The target is a RING-type domain-containing protein from Paramecium.

Target sequence: MIQIVEERSEGQQSQQFGIDEAISRRWDEVANQLRQEIQQLERQMWQNNVDRMFQKGNGVPKKYLQKLKQMKMGKSNRQCSICCNQFEKDELIIQLPCKHIYHKFCVESWLQNSTKCPNCRADVLEELRGLEK

Starting antibody Fv, numbered sequentially along each chain: VH: EVQLQESGPSLVKPSQTLSLTCSVTGDSVTSGNWSWIRKFPGNKLEYMGYITYEGGALYHPSLKSRISITRDTSKNQYYLQLNSVTTEDTATYYCARTSGEYWGQGTSVTVSS VL: DIVLTQSPATLSVTPGDSVSLSCRASQSIGRLLHWYQQKSHESPRLLIKYASESLSGIPSRFSGSGSGTDFTLSINSVETEDFGMYFCQQKLLFPKTFGGGTKLEIK

This is the structural model for those sequences.
Amino acid sequence: MIQIVEERSEGQQSQQFGIDEAISRRWDEVANQLRQEIQQLERQMWQNNVDRMFQKGNGVPKKYLQKLKQMKMGKSNRQCSICCNQFEKDELIIQLPCKHIYHKFCVESWLQNSTKCPNCRADVLEELRGLEK
Amino acid sequence: EVQLQESGPSLVKPSQTLSLTCSVTGDSVTSGNWSWIRKFPGNKLEYMGYITYEGGALYHPSLKSRISITRDTSKNQYYLQLNSVTTEDTATYYCARTSGEYWGQGTSVTVSS
Amino acid sequence: DIVLTQSPATLSVTPGDSVSLSCRASQSIGRLLHWYQQKSHESPRLLIKYASESLSGIPSRFSGSGSGTDFTLSINSVETEDFGMYFCQQKLLFPKTFGGGTKLEIK
């Protein structure tokens, strides 16, 4: 009886170790799949929000566009979420009042169709009017 | 200099899965965004989708149910999978950096019985 | 989807002629239009970004203009190496659609 318990315990430990590795590997697979699904949902939500922002139809008047902070990009791995290209060093970028950054021509083209930040939907025109004197 | 090269089958039967590989040299797949674009007979270009430097992908709505774009950062490659192909998927397939500055040479794929 | 309409579909010219290729967008895209050239048996080559910015190494005879919905690629004094397909691409909204192309061919 004692030897049977020891042999079963050793065999159960070997099976439990193999099962634990299989469960861990499956959890890694599930985590990766969930991460991809979340990214796809976030991009779909972004597309839906773009349609809403453009349907409202009003852009930022040109005189307010000229008030946007313009700078040159340093070295970066970040991307412009409008054109979906990464920023290159020395490209002209604009930082919106909400601090999100975009290529100059991308965000100027976007703001001809919407007053909202593409990322956070803050109202750029409203914030720029608050700075007007 | 960044270089891209497509590889994969030139002939695929209808209802099968088309699988293509893009090998990237001169830069890391994690340092940019990467696209798949195809050109149909008759010279029409279609933007199929892209994978970001973070590994997420976005797909053309007409392909969303059957397309997958993935990558392997250790091999510095990214991939196209197109399920359930028909003769309408016959095209030259290009991988390209999303900026449009770097393209592979293209690989011709025919879907035929 | 933003539709880009290129015209004419085919343009037949003699080397030395100057030509203009048109791309019209179905809605305003600001300046977010790129122009590509594709010669026979080659990959597309980016010529112009942001409607009017030439890439390094592109001959000065190529220029782009326009904003909003109407865009033009101009080739001043076409050379024999310029024959091929020309495509526009919009970069404002996904999918980043291409125009149907203009074939530039020898007369």

None of these antibodies was made or assayed, so all structures and outcomes are predictions.

The first mutant changed light-chain Lys96 to Phe in CDR-L3, and predicted affinity rose. The lysine had hydrogen-bonded to the backbone of target Ile82, whereas the ring packed against target Cys84. This patch may suit a hydrophobic group better than a charge that is costly to strip of water. Contacts also appeared with target Gln40 and Phe54. The mutant became the template, the design on which further mutations were made.

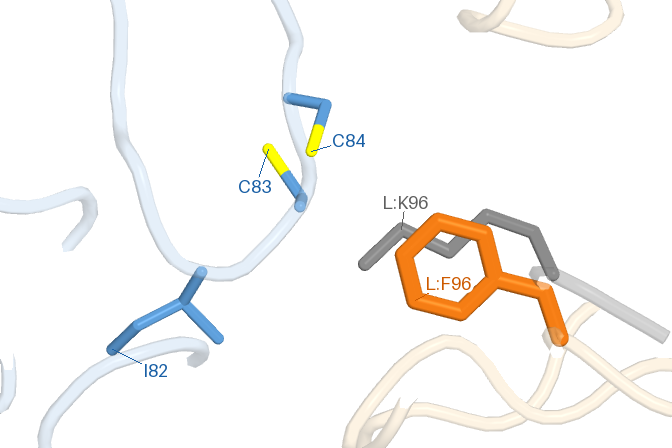
Light-chain Lys96 to Phe beside target Ile82, Cys83 and Cys84, with the old side chain gray, the new one orange and target residues blue. Dashes in these pictures mark polar contacts in a single prediction; the text follows the consensus of the predictions, so the two can differ.

Light-chain Gln27 to Glu and Ser28 to Leu, both in CDR-L1, left the ranking about level. Glu27 kept the packing on target Phe54 and Lys56 and added a salt bridge to that lysine. Leu28 retained a backbone hydrogen bond to target Asn113 but lost serine's bond to Gln112. Gain and loss may have cancelled, and the template stayed.

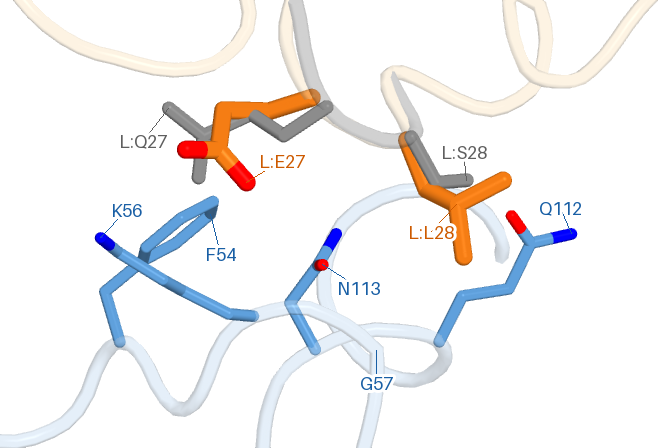
Light-chain Gln27 to Glu and Ser28 to Leu near target Phe54, Lys56, Gln112 and Asn113.

Heavy-chain Gly56 to Gln was combined with light-chain Glu53 to Met, Leu93 to Tyr and Phe96 to Leu, and the mutant ranked far lower. It could not be placed reliably on the target and was dropped. The three original light-chain residues had rested on target Phe105, Phe54 and Cys84, respectively, so several packing sites changed at once and no single cause stood out.

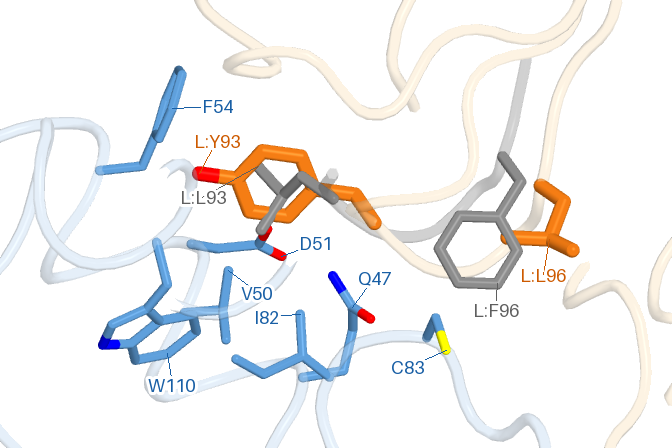
Light-chain Leu93 to Tyr and Phe96 to Leu near target Phe54, Ile82, Cys83 and Trp110.

With heavy-chain Ser31 to His and Gly32 to Ala, plus light-chain Ser28 to Ala and Arg31 to Tyr, predicted affinity fell sharply. The two heavy-chain positions only grazed the target before and after. Light-chain Ala28 lost the hydrogen bonds to target Gln112 and Asn113, while Tyr31 kept the backbone bond to target Ser109 but lacked arginine's packing on Phe105. These losses and others elsewhere plausibly outweighed a new salt bridge from heavy-chain Arg97 to target Glu88. The set was discarded.

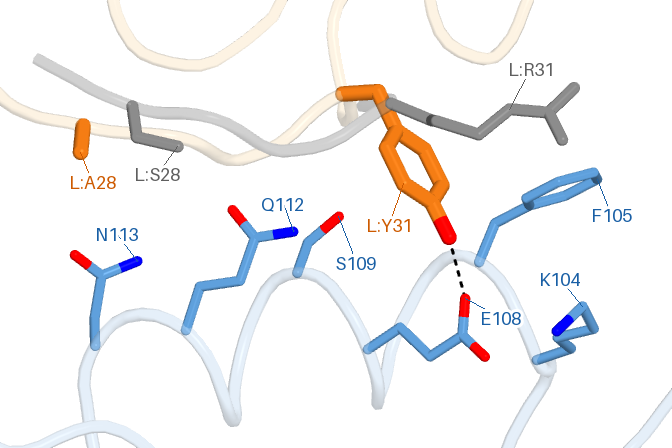
Light-chain Arg31 to Tyr and Ser28 to Ala near target Phe105, Ser109, Gln112 and Asn113.

Heavy-chain Ser31 to Gly with light-chain Leu93 to Met made no appreciable difference to the ranking. The heavy-chain position remained marginal. In CDR-L3, flexible methionine reached beyond target Phe54 to Val50, Asp51 and Trp110, but broader contact brought the pair no evident benefit, and the template was retained.

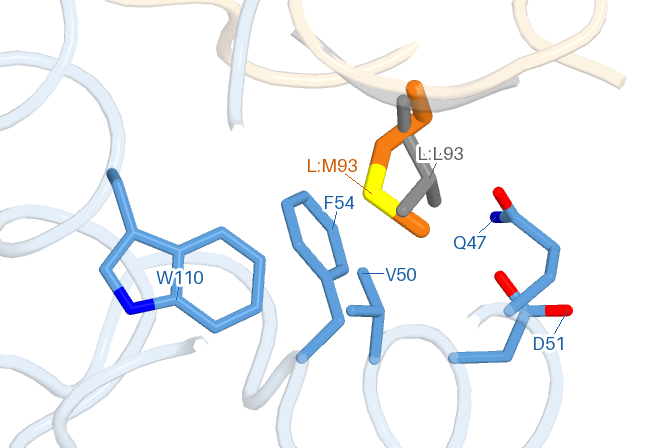
Light-chain Leu93 to Met among target Val50, Asp51, Phe54 and Trp110.

The next mutant carried heavy-chain Tyr50 to Asn and light-chain Gln27 to Glu, Ile29 to Val and Glu53 to Gln, and it ranked higher. In CDR-H2, Asn50 traded tyrosine's packing on target Cys84 for a hydrogen bond to target Arg43, while heavy-chain Thr98 took up contact with Cys84. Light-chain Glu27 again paired with target Lys56, Val29 stayed peripheral, and Gln53 eased away from target Phe105. The polar pairings may have helped, although none was tested alone. All four mutations entered the template.

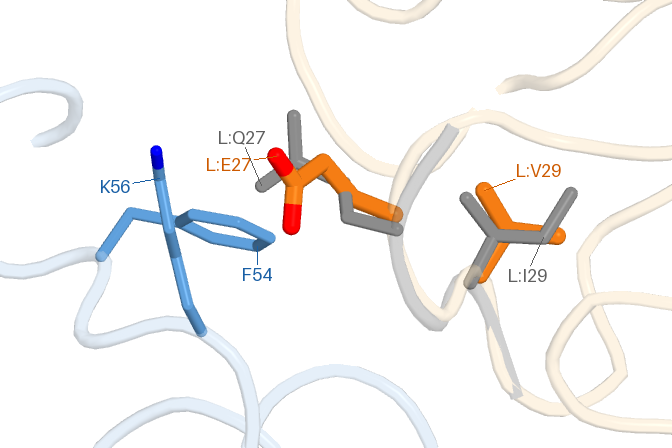
Light-chain Gln27 to Glu and Ile29 to Val, shown with target Phe54 and Lys56.

Predicted affinity fell when heavy-chain Asn33 was changed to His in CDR-H1. The small amide had hydrogen-bonded to both target Gln79 and the backbone of Cys84. Histidine instead bonded to the backbone of target Asn77 and lay against Gln79 and Gln86, and heavy-chain Tyr53 lost its packing on Gln86. The larger ring apparently could not reproduce the amide's geometry, so asparagine stayed.

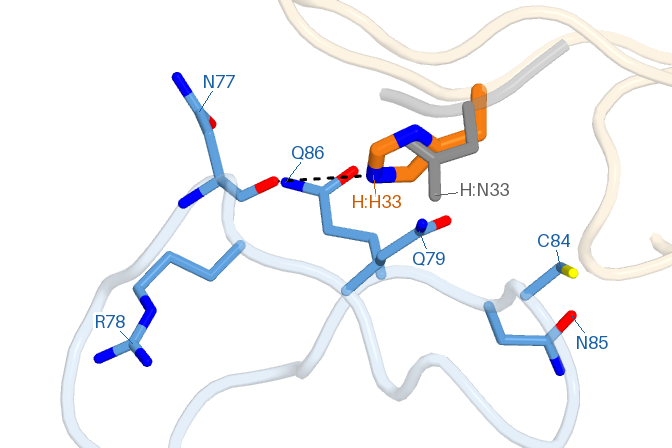
Heavy-chain Asn33 to His near target Asn77, Gln79, Cys84 and Gln86.

Heavy-chain Gly32 to Leu, together with light-chain Ser28 to Lys, Tyr50 to Arg and Leu92 to Arg, ranked far below the template and was rejected. No dependable binding geometry emerged. Light-chain Tyr50 had lain against target Phe105, and Leu92 against target Phe54, Ser109 and Trp110. Placing charges on these largely aromatic surfaces was a plausible cause, though the mutant could not separate the effects.

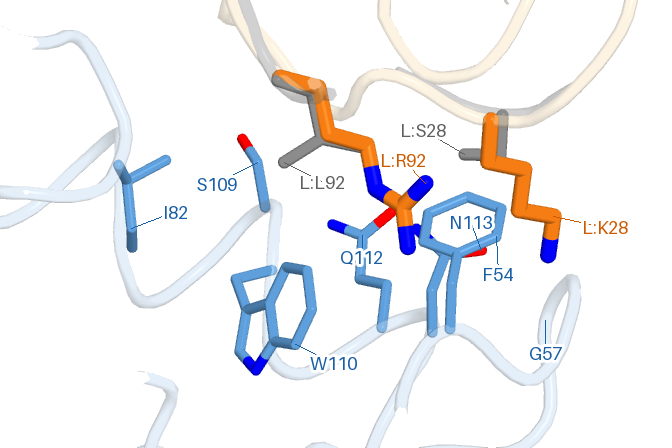
Light-chain Leu92 to Arg and Ser28 to Lys, overlaid on the template's pose near target Phe54, Trp110 and Asn113.

Reverting heavy-chain Asn50 to Tyr while changing heavy-chain Leu58 to Asp lowered predicted affinity. Tyr50 hydrogen-bonded to target Arg43 and regained Cys84. Asp58 formed a salt bridge with Arg43 but gave up leucine's packing on target Gln47. Heavy-chain Thr52, Ala57 and Thr98 also lost contacts with target Arg43, Gln40 and Cys84, respectively. New interactions, here and elsewhere, seemingly failed to compensate for the altered fit, and neither mutation was kept.

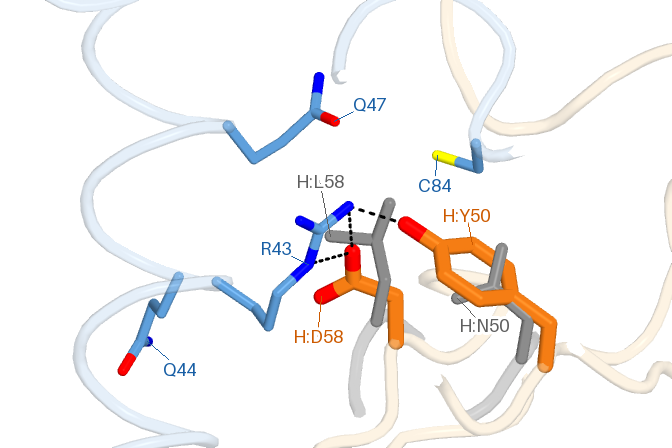
Heavy-chain Leu58 to Asp and Asn50 to Tyr near target Arg43, Gln47 and Cys84.

Light-chain Tyr50 to Arg, made alone in CDR-L2, ranked far lower. The tyrosine had packed on target Phe105, and with arginine the complex could no longer be modelled with confidence. A flexible, charged chain was probably a poor substitute for ring-to-ring contact. This mutation could by itself have accounted for the preceding fourfold mutant's result, and tyrosine was retained.

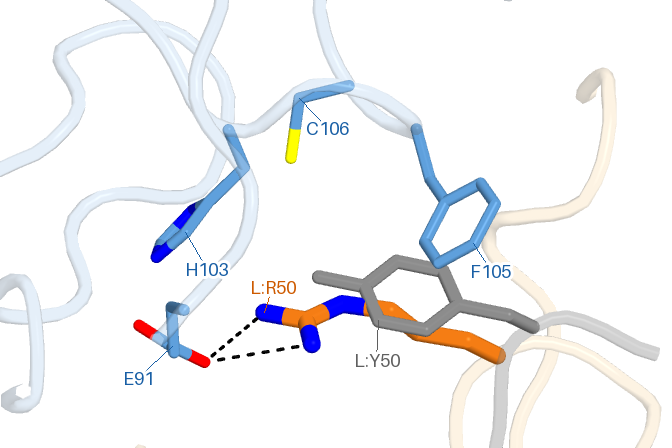
Light-chain Tyr50 to Arg near target His103, Phe105 and Cys106.

The ranking held steady after heavy-chain Ser99 to Asn in CDR-H3. Both residues hydrogen-bonded to target Asn85 through their own backbone, which probably made the swap of small polar side chains immaterial. The template was unchanged.

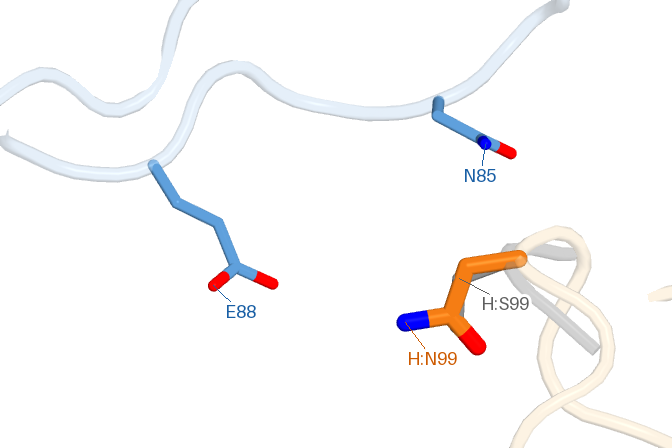
Heavy-chain Ser99 to Asn beside target Asn85 and Glu88.

Heavy-chain Asn33 to Gln, Tyr59 to Phe and Ser99 to Val, with light-chain Leu32 to Phe, brought a steep fall in predicted affinity. The mutant had no credible pose and was set aside. Lengthening heavy-chain Asn33 may have broken its bonds to target Gln79 and Cys84, and a ring at light-chain position 32 may have crowded target Cys106 and Ser109, where leucine had fitted. Neither explanation was isolated.

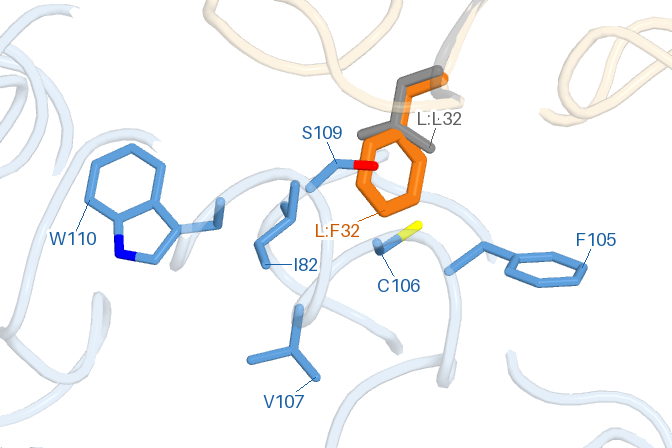
Light-chain Leu32 to Phe, overlaid on the template's pose near target Phe105, Cys106, Ser109 and Trp110.

Heavy-chain Thr98 to Val, in CDR-H3, ranked lower. Valine has nearly the same shape and still packed on target Cys84. However, hydrogen bonds vanished between heavy-chain Asn50 and target Arg43 and between light-chain Lys91 and the backbone of target Cys83. The threonine hydroxyl may have helped organize its surroundings indirectly, and it was kept.

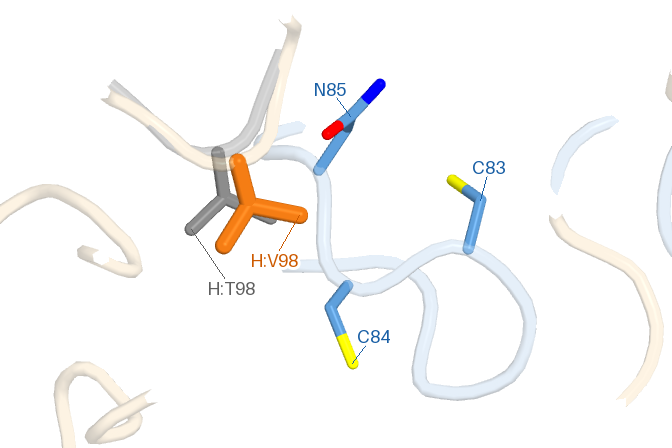
Heavy-chain Thr98 to Val beside target Cys83, Cys84 and Asn85.

Light-chain Ser28 to Val and Phe94 to Tyr left predicted affinity essentially unchanged. Val28 preserved the backbone bond to target Asn113 and added packing on Gln112. Tyr94 made looser contact with target Gln47 than phenylalanine had, and heavy-chain Asn50 lost its bond to target Arg43. These shifts may have balanced, and the template stood.

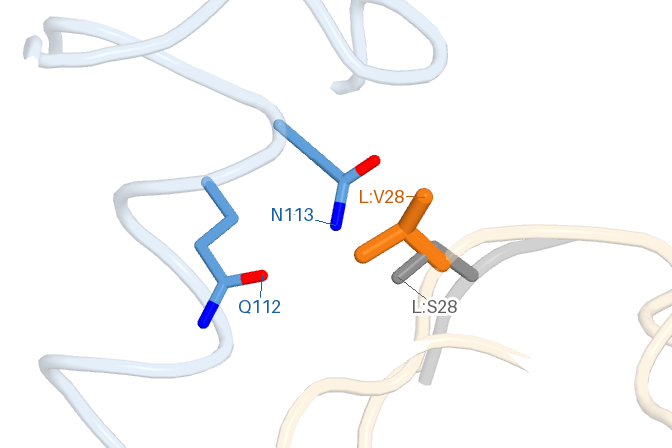
Light-chain Ser28 to Val beside target Gln112 and Asn113.

Heavy-chain Gly32 to Arg with light-chain Ser28 to Leu raised predicted affinity. Glycine had made a backbone hydrogen bond to target Gln86, whereas arginine reached target Glu88 to form a salt bridge. Leu28 simply kept the backbone bond to target Asn113, and heavy-chain Ser99 lost its bond to target Asn85. The new charge pair was the likelier source of the gain, though it was not tested separately. Both mutations were adopted.

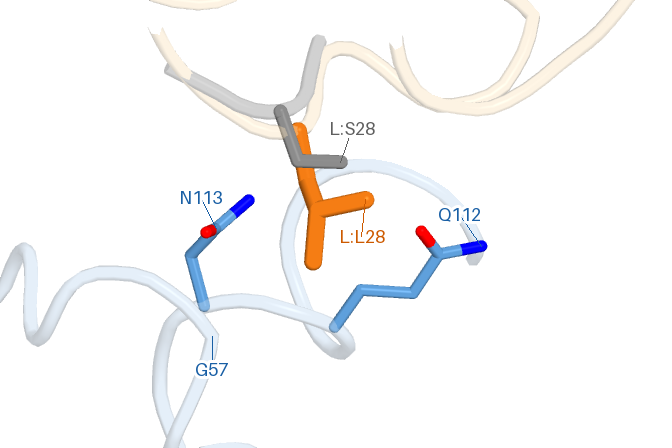
Light-chain Ser28 to Leu near target Gly57, Gln112 and Asn113.

That mutant was the best overall, ranking far above the starting antibody with a confidently predicted interface. It carried heavy-chain Arg32 and Asn50 and light-chain Glu27, Leu28, Val29, Gln53 and Phe96.

Final sequence: VH: EVQLQESGPSLVKPSQTLSLTCSVTGDSVTSRNWSWIRKFPGNKLEYMGNITYEGGALYHPSLKSRISITRDTSKNQYYLQLNSVTTEDTATYYCARTSGEYWGQGTSVTVSS VL: DIVLTQSPATLSVTPGDSVSLSCRASELVGRLLHWYQQKSHESPRLLIKYASQSLSGIPSRFSGSGSGTDFTLSINSVETEDFGMYFCQQKLLFPFTFGGGTKLEIK

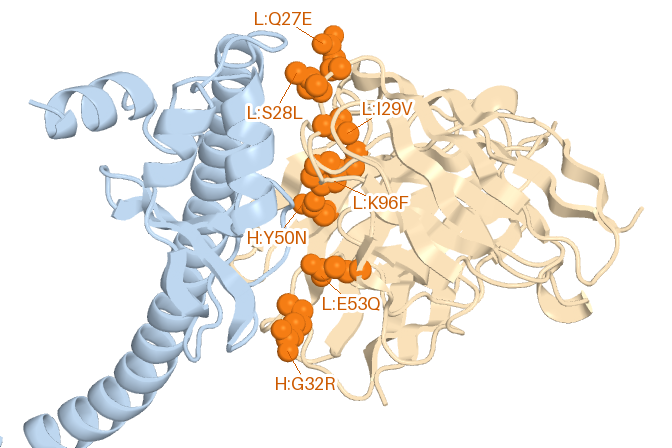
The final complex, with the target pale blue, the antibody pale orange and side chains that differ from the start as orange spheres.

For this target, the predictions favor hydrophobic light-chain packing accompanied by well-placed polar groups. Single mutations gave the clearest support to aromatic rings at light-chain Phe96, against target Cys83 and Cys84, and light-chain Tyr50, against target Phe105. They likewise supported compact polar side chains at heavy-chain Asn33, bonding to target Gln79 and Cys84, and heavy-chain Thr98, beside Cys84.

Evidence from combined mutations was less direct. It favored heavy-chain Arg32 opposite target Glu88, light-chain Glu27 opposite target Lys56, and heavy-chain Asn50 and Leu58 at target Arg43. It also argued for keeping leucines at light-chain positions 32 and 92, over the target surface around Ser109. Light-chain position 28 and heavy-chain position 99, which bonded mainly through their backbones, appeared more tolerant.

The predictions discourage positive charge in place of the light-chain rings, extra bulk at heavy-chain position 33, and removal of the hydroxyl from heavy-chain Thr98. An added salt bridge or a broader contact did not reliably raise predicted affinity, especially when neighboring interactions were lost.